An arginine stands out in the binding site of this MBL fold metallo-hydrolase from a Candidatus Fermentithermobacillaceae bacterium. It projects from a loop, offering a binder both a positive charge and a stretch of backbone for hydrogen bonding.

The target sequence is: MEVHCLSVGPLGTNCYIVSSGKDSLVVDPGEDAGEILSVIREKGLSVNAIIVTHGHFDHYIAAGALQEALGAPVYTGADDLSALRDPGWMAEYMPPGYIAPKEIKGLSDGDTVSAGELTFRVISTPGHSPGSVCLYSPGVLLSGDLLFMGSIGRTDLPGGDSRAIRESLVKVGRLPDDTVVYPGHGPSTTIGEEKASNPYMD

The starting binder is a nanobody (VHH): QVKLEESGGGLVQAGGSLRLSCAASGRTSSVTEMGWFRQTPGKERELVAAILLVNGLTHYADSVKGRFTISRDNAKSTVYLQMNSLKPEDTAVYYCAARRYGGVPSYWGPGTQVTVSS

Numbering runs sequentially along each chain, not by an antibody scheme. That arginine, target Arg154, forms a salt bridge with Glu33 in CDR1, the binder's first recognition loop. CDR2 rests on target Pro10, Leu11 and Tyr93, while CDR3 follows the loop from Ser151 to Asp156. All structures and changes in binding described here are computed, not measured.

## Variant 1: position 54

The substitution p.Val54Ser is predicted to diminish binding. In the starting design, this CDR2 valine lies against target Pro10. With serine the complex cannot be modelled reliably, perhaps because a small polar side chain covers the proline ring poorly.

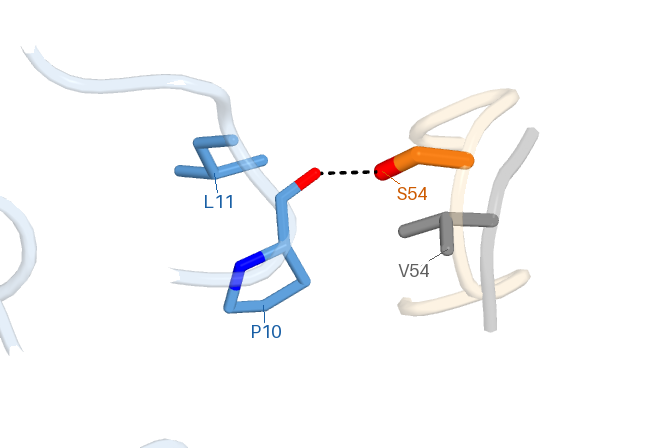
The p.Val54Ser site, with the old side chain gray, the new one orange, and target Pro10 and Leu11 blue. These views use one predicted model apiece and draw its polar contacts as dashes; the discussion ignores those that don't recur across predictions.

## Variant 2: position 104

In CDR3, p.Val104Pro is inferior to the starting design by the score. The valine touches target Ile152 and Tyr200, and its backbone hydrogen bonds to Ser151 and Ile152. No dependable arrangement emerges with proline, whose rigid backbone may not suit the loop as it stands.

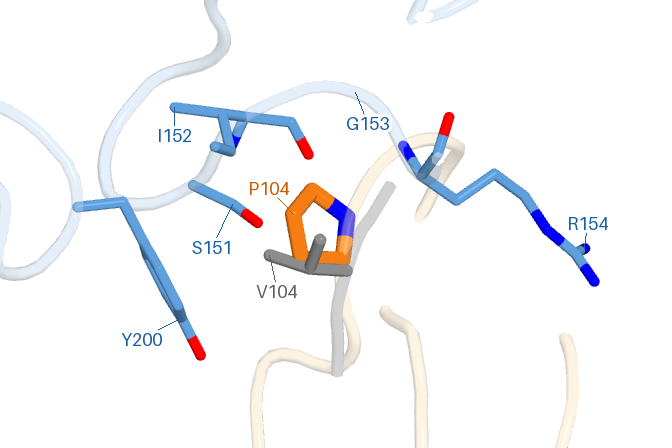
The p.Val104Pro variant laid onto the earlier pose, near target Ser151, Ile152 and Tyr200.

## Variant 3: positions 103 and 104

The pair p.Gly103Met + p.Val104Pro is predicted to boost binding and becomes the running best. Binder Gly103 only grazed the target, whereas methionine settles against target Phe148 and Ser151. The proline gives up valine's hydrogen bonds but keeps its packing. Elsewhere, binder framework residues Phe37 and Leu47 meet target Asp156, and binder His59 meets target Trp89. Since proline alone was unfavorable, methionine makes the difference, probably by burying nonpolar surface.

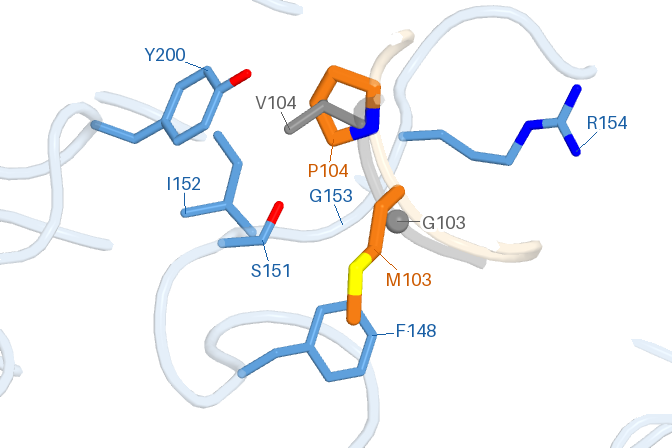
The p.Gly103Met + p.Val104Pro sites beside target Phe148, Ser151, Ile152 and Tyr200.

## Variant 4: positions 58 and 101

By the score, p.Thr58Asn + p.Tyr101Gly is far inferior to the running best. Binder Thr58 made a backbone hydrogen bond to target Tyr93, and binder Tyr101 covered target Leu11. The variant has no trustworthy placement. Losing the aromatic ring is a plausible cause, but neither substitution is tested alone.

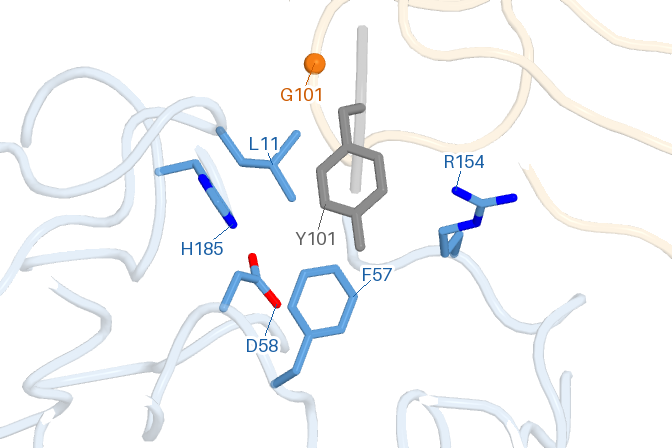
The p.Tyr101Gly site overlaid on the earlier pose, with target Leu11, Phe57 and Arg154.

## Variant 5: positions 33 and 105

Combining p.Glu33Gln + p.Pro105Glu is predicted to diminish binding sharply. Binder Glu33 paired with target Arg154, while binder Pro105 only brushed target Tyr200. The binding geometry becomes uncertain. Neutral glutamine cannot form the salt bridge, which may explain the loss, although the new glutamate could contribute.

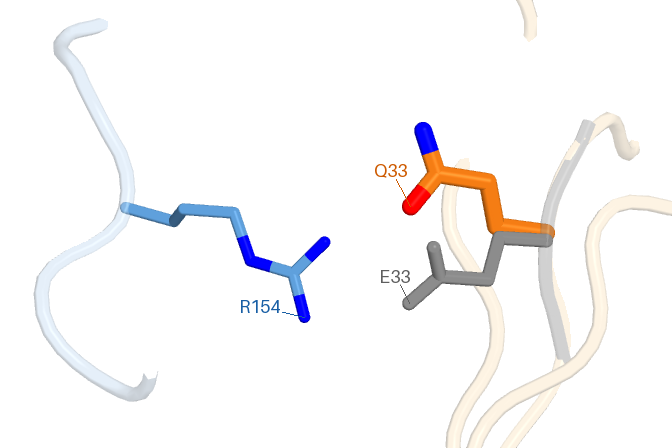
The p.Glu33Gln site on the earlier pose, facing target Arg154.

## Variant 6: positions 54 and 102

With p.Val54Ile + p.Gly102Ser, the design is superior by the score, and both substitutions are carried forward. Isoleucine reaches target Pro10, which valine by now scarcely touched. Serine keeps glycine's backbone bond to target Arg154, fits against Phe148 and His185, and hydrogen bonds to that histidine.

Binder Tyr101 also gains contact with target Phe57 and a backbone bond to Arg154. These gains seem to outweigh losing the links from binder Thr58 and His59 to target Tyr93 and Leu157, respectively, though credit cannot be divided between the substitutions.

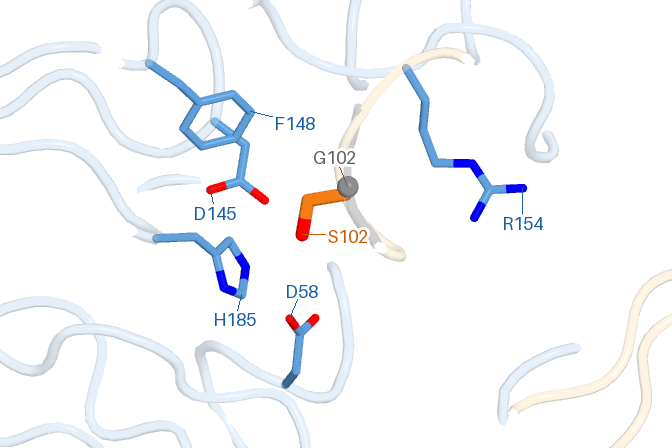
The p.Gly102Ser site among target Asp145, Phe148, Arg154 and His185.

## Variant 7: position 58

On its own, p.Thr58Trp greatly diminishes predicted binding. Threonine sat at the edge of target Glu92 and Tyr93. Tryptophan makes a backbone hydrogen bond to Tyr93, but binder Ile54 leaves target Pro10, suggesting that the bulky ring displaces CDR2.

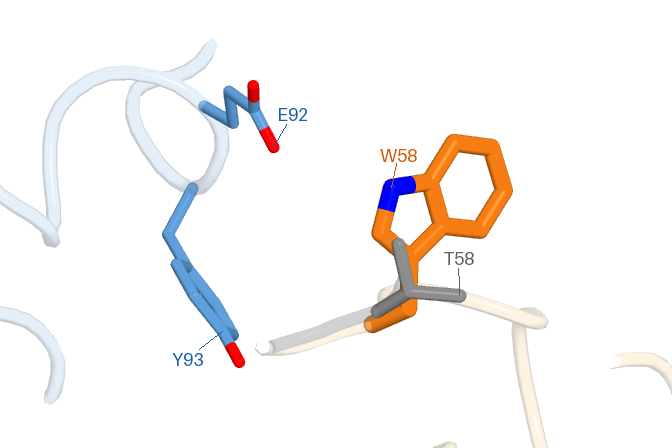
The p.Thr58Trp site next to target Glu92 and Tyr93.

## Variant 8: positions 57 and 100

The variant p.Leu57Ala + p.Arg100Asn is inferior by the score. Binder Leu57 leaned on target Tyr93, whereas the shorter alanine finds no lasting partner. Binder Arg100 hardly reached target Gly186, and asparagine makes a backbone hydrogen bond to target Arg154. The whole nanobody sits differently, so neither local change can be singled out.

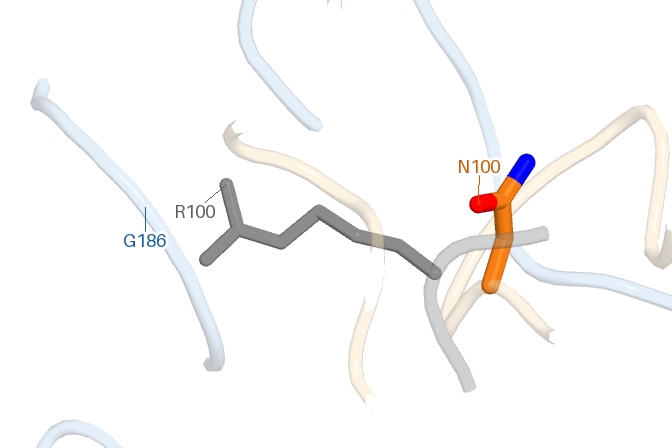
The p.Arg100Asn site with target Gly186.

## Variant 9: position 57

The substitution p.Leu57Pro is predicted to boost binding and joins the running best. Proline preserves the contact with target Tyr93, and neighboring binder Thr58 now hydrogen bonds to target Glu92 through both backbone and side chain. Proline rings sit well against aromatic rings, and this one may also hold CDR2 in a favorable shape.

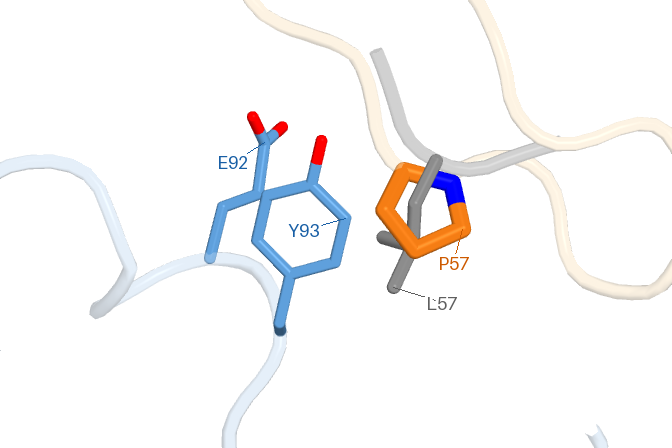
The p.Leu57Pro site beside target Glu92 and Tyr93.

## Variant 10: positions 99 and 101

Predicted binding is essentially unchanged by p.Arg99Gln + p.Tyr101Phe, and the pair is not adopted. Glutamine loses arginine's salt bridge to target Asp156 but removes a positive charge from beside Arg154. Phenylalanine keeps tyrosine's contacts with target Leu11, Phe57, Tyr93 and Arg154 and adds Leu157, so the hydroxyl appears dispensable. Binder Ser102 trades contact with target Phe148 for a hydrogen bond to Asp145.

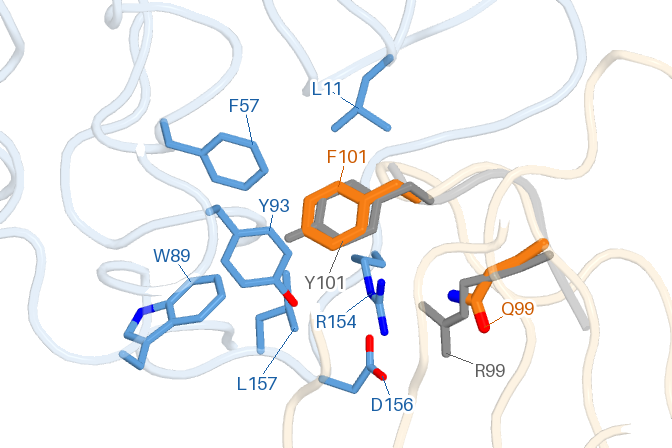
The p.Arg99Gln + p.Tyr101Phe sites with target Leu11, Phe57, Tyr93, Arg154 and Asp156.

## Variant 11: positions 101 and 102

The combination p.Tyr101Phe + p.Ser102Gly is far inferior by the score, and no convincing complex is found. Phenylalanine was tolerated in variant 10, so suspicion falls on glycine, which lacks the side chain that serine places against target Phe148 and His185.

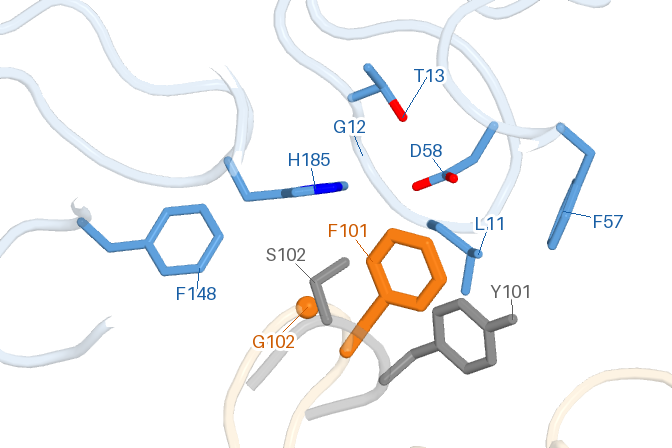
The p.Tyr101Phe + p.Ser102Gly sites on the earlier pose, near target Leu11, Phe57, Phe148 and His185.

## Variant 12: positions 54 and 100

Together, p.Ile54Val + p.Arg100Asn are predicted to diminish binding greatly. The nanobody's position is left unresolved. Valine shortens the side chain touching target Pro10, yet earlier designs accommodated it, and binder Arg100 had no stable contact to lose. The contacts do not explain so large a drop.

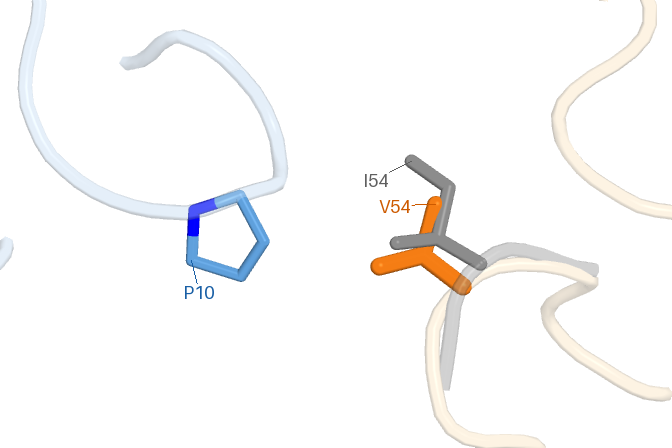
The p.Ile54Val site overlaid on the earlier pose, beside target Pro10.

## Variant 13: positions 32 and 102

By the score, p.Thr32Ser + p.Ser102Gly is markedly inferior, and its interface cannot be assigned reliably. Binder Thr32, in CDR1, made no consistent target contact. As in variant 11, the likelier cause is removing binder Ser102 and its hydrogen bond to target His185.

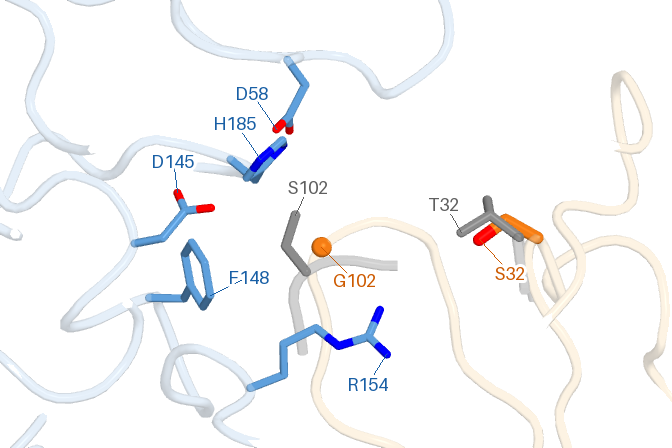
The p.Thr32Ser + p.Ser102Gly variant on the earlier pose, with target Phe148, Arg154 and His185.

## Variant 14: positions 54 and 58

Predicted binding diminishes steeply with p.Ile54Leu + p.Thr58His. Leucine changes the branching of the side chain on target Pro10, while histidine replaces the threonine bonded to target Glu92. Either could disturb CDR2, but the modelled complex is too uncertain to tell.

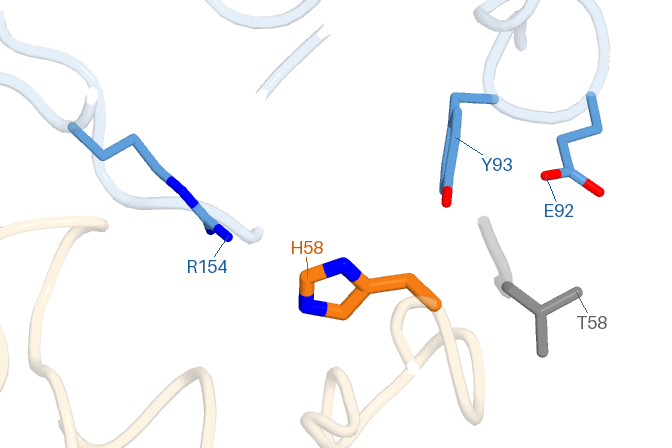
The p.Thr58His site with target Glu92, Tyr93 and Arg154.

## Variant 15: positions 54 and 99

Introducing p.Ile54Trp + p.Arg99Trp leaves the design far inferior by the score, with no well-defined way of binding. The isoleucine fitted against target Pro10, and the arginine lay along target Arg154 while pairing with Asp156. Tryptophan may be too large at either site.

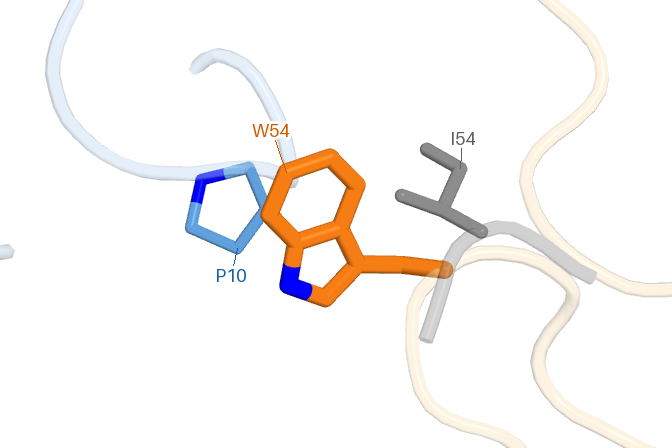
The p.Ile54Trp site next to target Pro10.

## Variant 16: positions 58 and 101

The pair p.Thr58Ala + p.Tyr101Arg is predicted to diminish binding severely. Alanine lacks the hydroxyl that bonds to target Glu92, and arginine brings charge to a position facing target Leu11, Phe57 and Tyr93. Both are plausible costs, though no reliable structure distinguishes them.

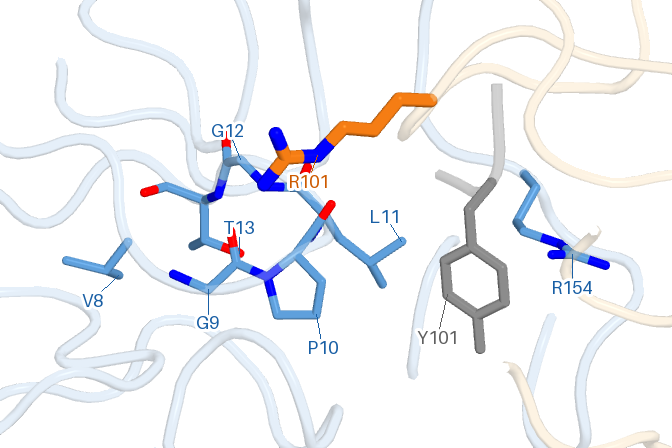
The p.Tyr101Arg site on the earlier pose, near target Pro10, Leu11 and Arg154.

## Variant 17: position 99

Alone, p.Arg99Gln is about level with the running best by the score and is not kept. Losing attraction to target Asp156 may be offset by relieving repulsion from Arg154. Binder Pro104 gains contact with that arginine, while binder Thr58 loses its side-chain bond to target Glu92 and binder Ser102 leaves target Phe148.

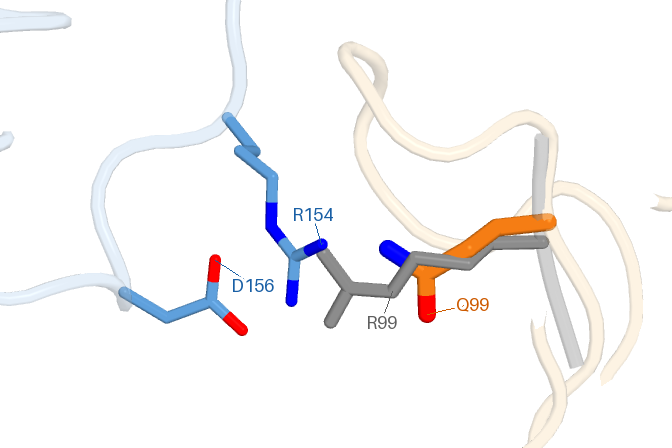
The p.Arg99Gln site with target Arg154 and Asp156.

## Variant 18: positions 102 and 104

The variant p.Ser102Val + p.Pro104Gln is much inferior by the score. Valine retains serine's packing and backbone bond but loses the hydrogen bond to target His185. Glutamine adds hydrogen bonds along target Ser151 to Gly153, binder Arg100 bonds to target Leu11 and Gly12, and binder Glu44 pairs with target Arg166. However, binder Phe37, Leu52 and Ile54 part from target Asp156, Tyr93 and Pro10, respectively. The new polar contacts apparently cannot repay these losses.

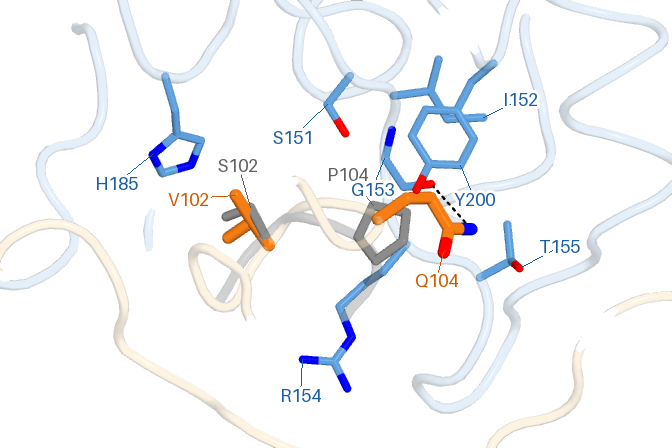
The p.Ser102Val + p.Pro104Gln sites among target Ser151, Ile152, Gly153, His185 and Tyr200.

## What the target wants

The overall best is variant 9, carrying p.Val54Ile + p.Leu57Pro + p.Gly102Ser + p.Gly103Met + p.Val104Pro. It is far superior to the start by the score, and its interface is predicted with moderate confidence.

Its sequence is: QVKLEESGGGLVQAGGSLRLSCAASGRTSSVTEMGWFRQTPGKERELVAAILLINGPTHYADSVKGRFTISRDNAKSTVYLQMNSLKPEDTAVYYCAARRYSMPPSYWGPGTQVTVSS

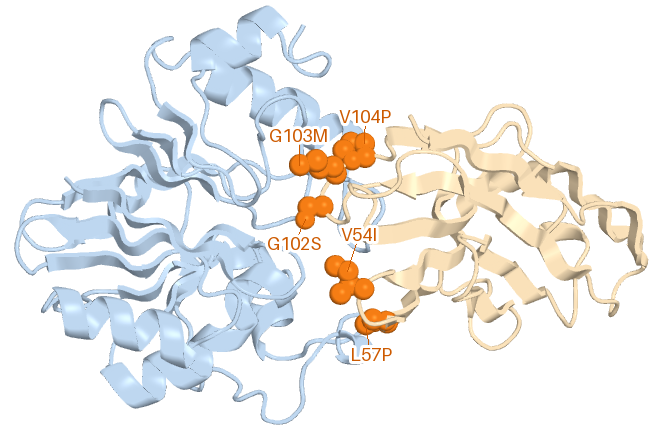
The final complex, with the target pale blue, the binder pale orange and side chains that differ from the start as orange spheres.

In CDR3, the predictions favor an aromatic ring at 101 against target Leu11, Phe57 and Tyr93, and a small hydrogen-bonding serine at 102 beside target His185. Methionine at 103 covers target Phe148, and in its company proline at 104 suits target Ile152 and Tyr200. Position 99 accepts arginine or glutamine, while binder Glu33 appears worth keeping opposite target Arg154.

In CDR2, they favor close fit: isoleucine at 54 on target Pro10, proline at 57 on target Tyr93, and threonine at 58 bonding to target Glu92.

They disfavor binder serine at 54, tryptophan at 58, and proline at 104 when glycine precedes it. Paired substitutions also argue, less directly, against removing the ring at 101, the hydroxyl at 102 or the charge at 33.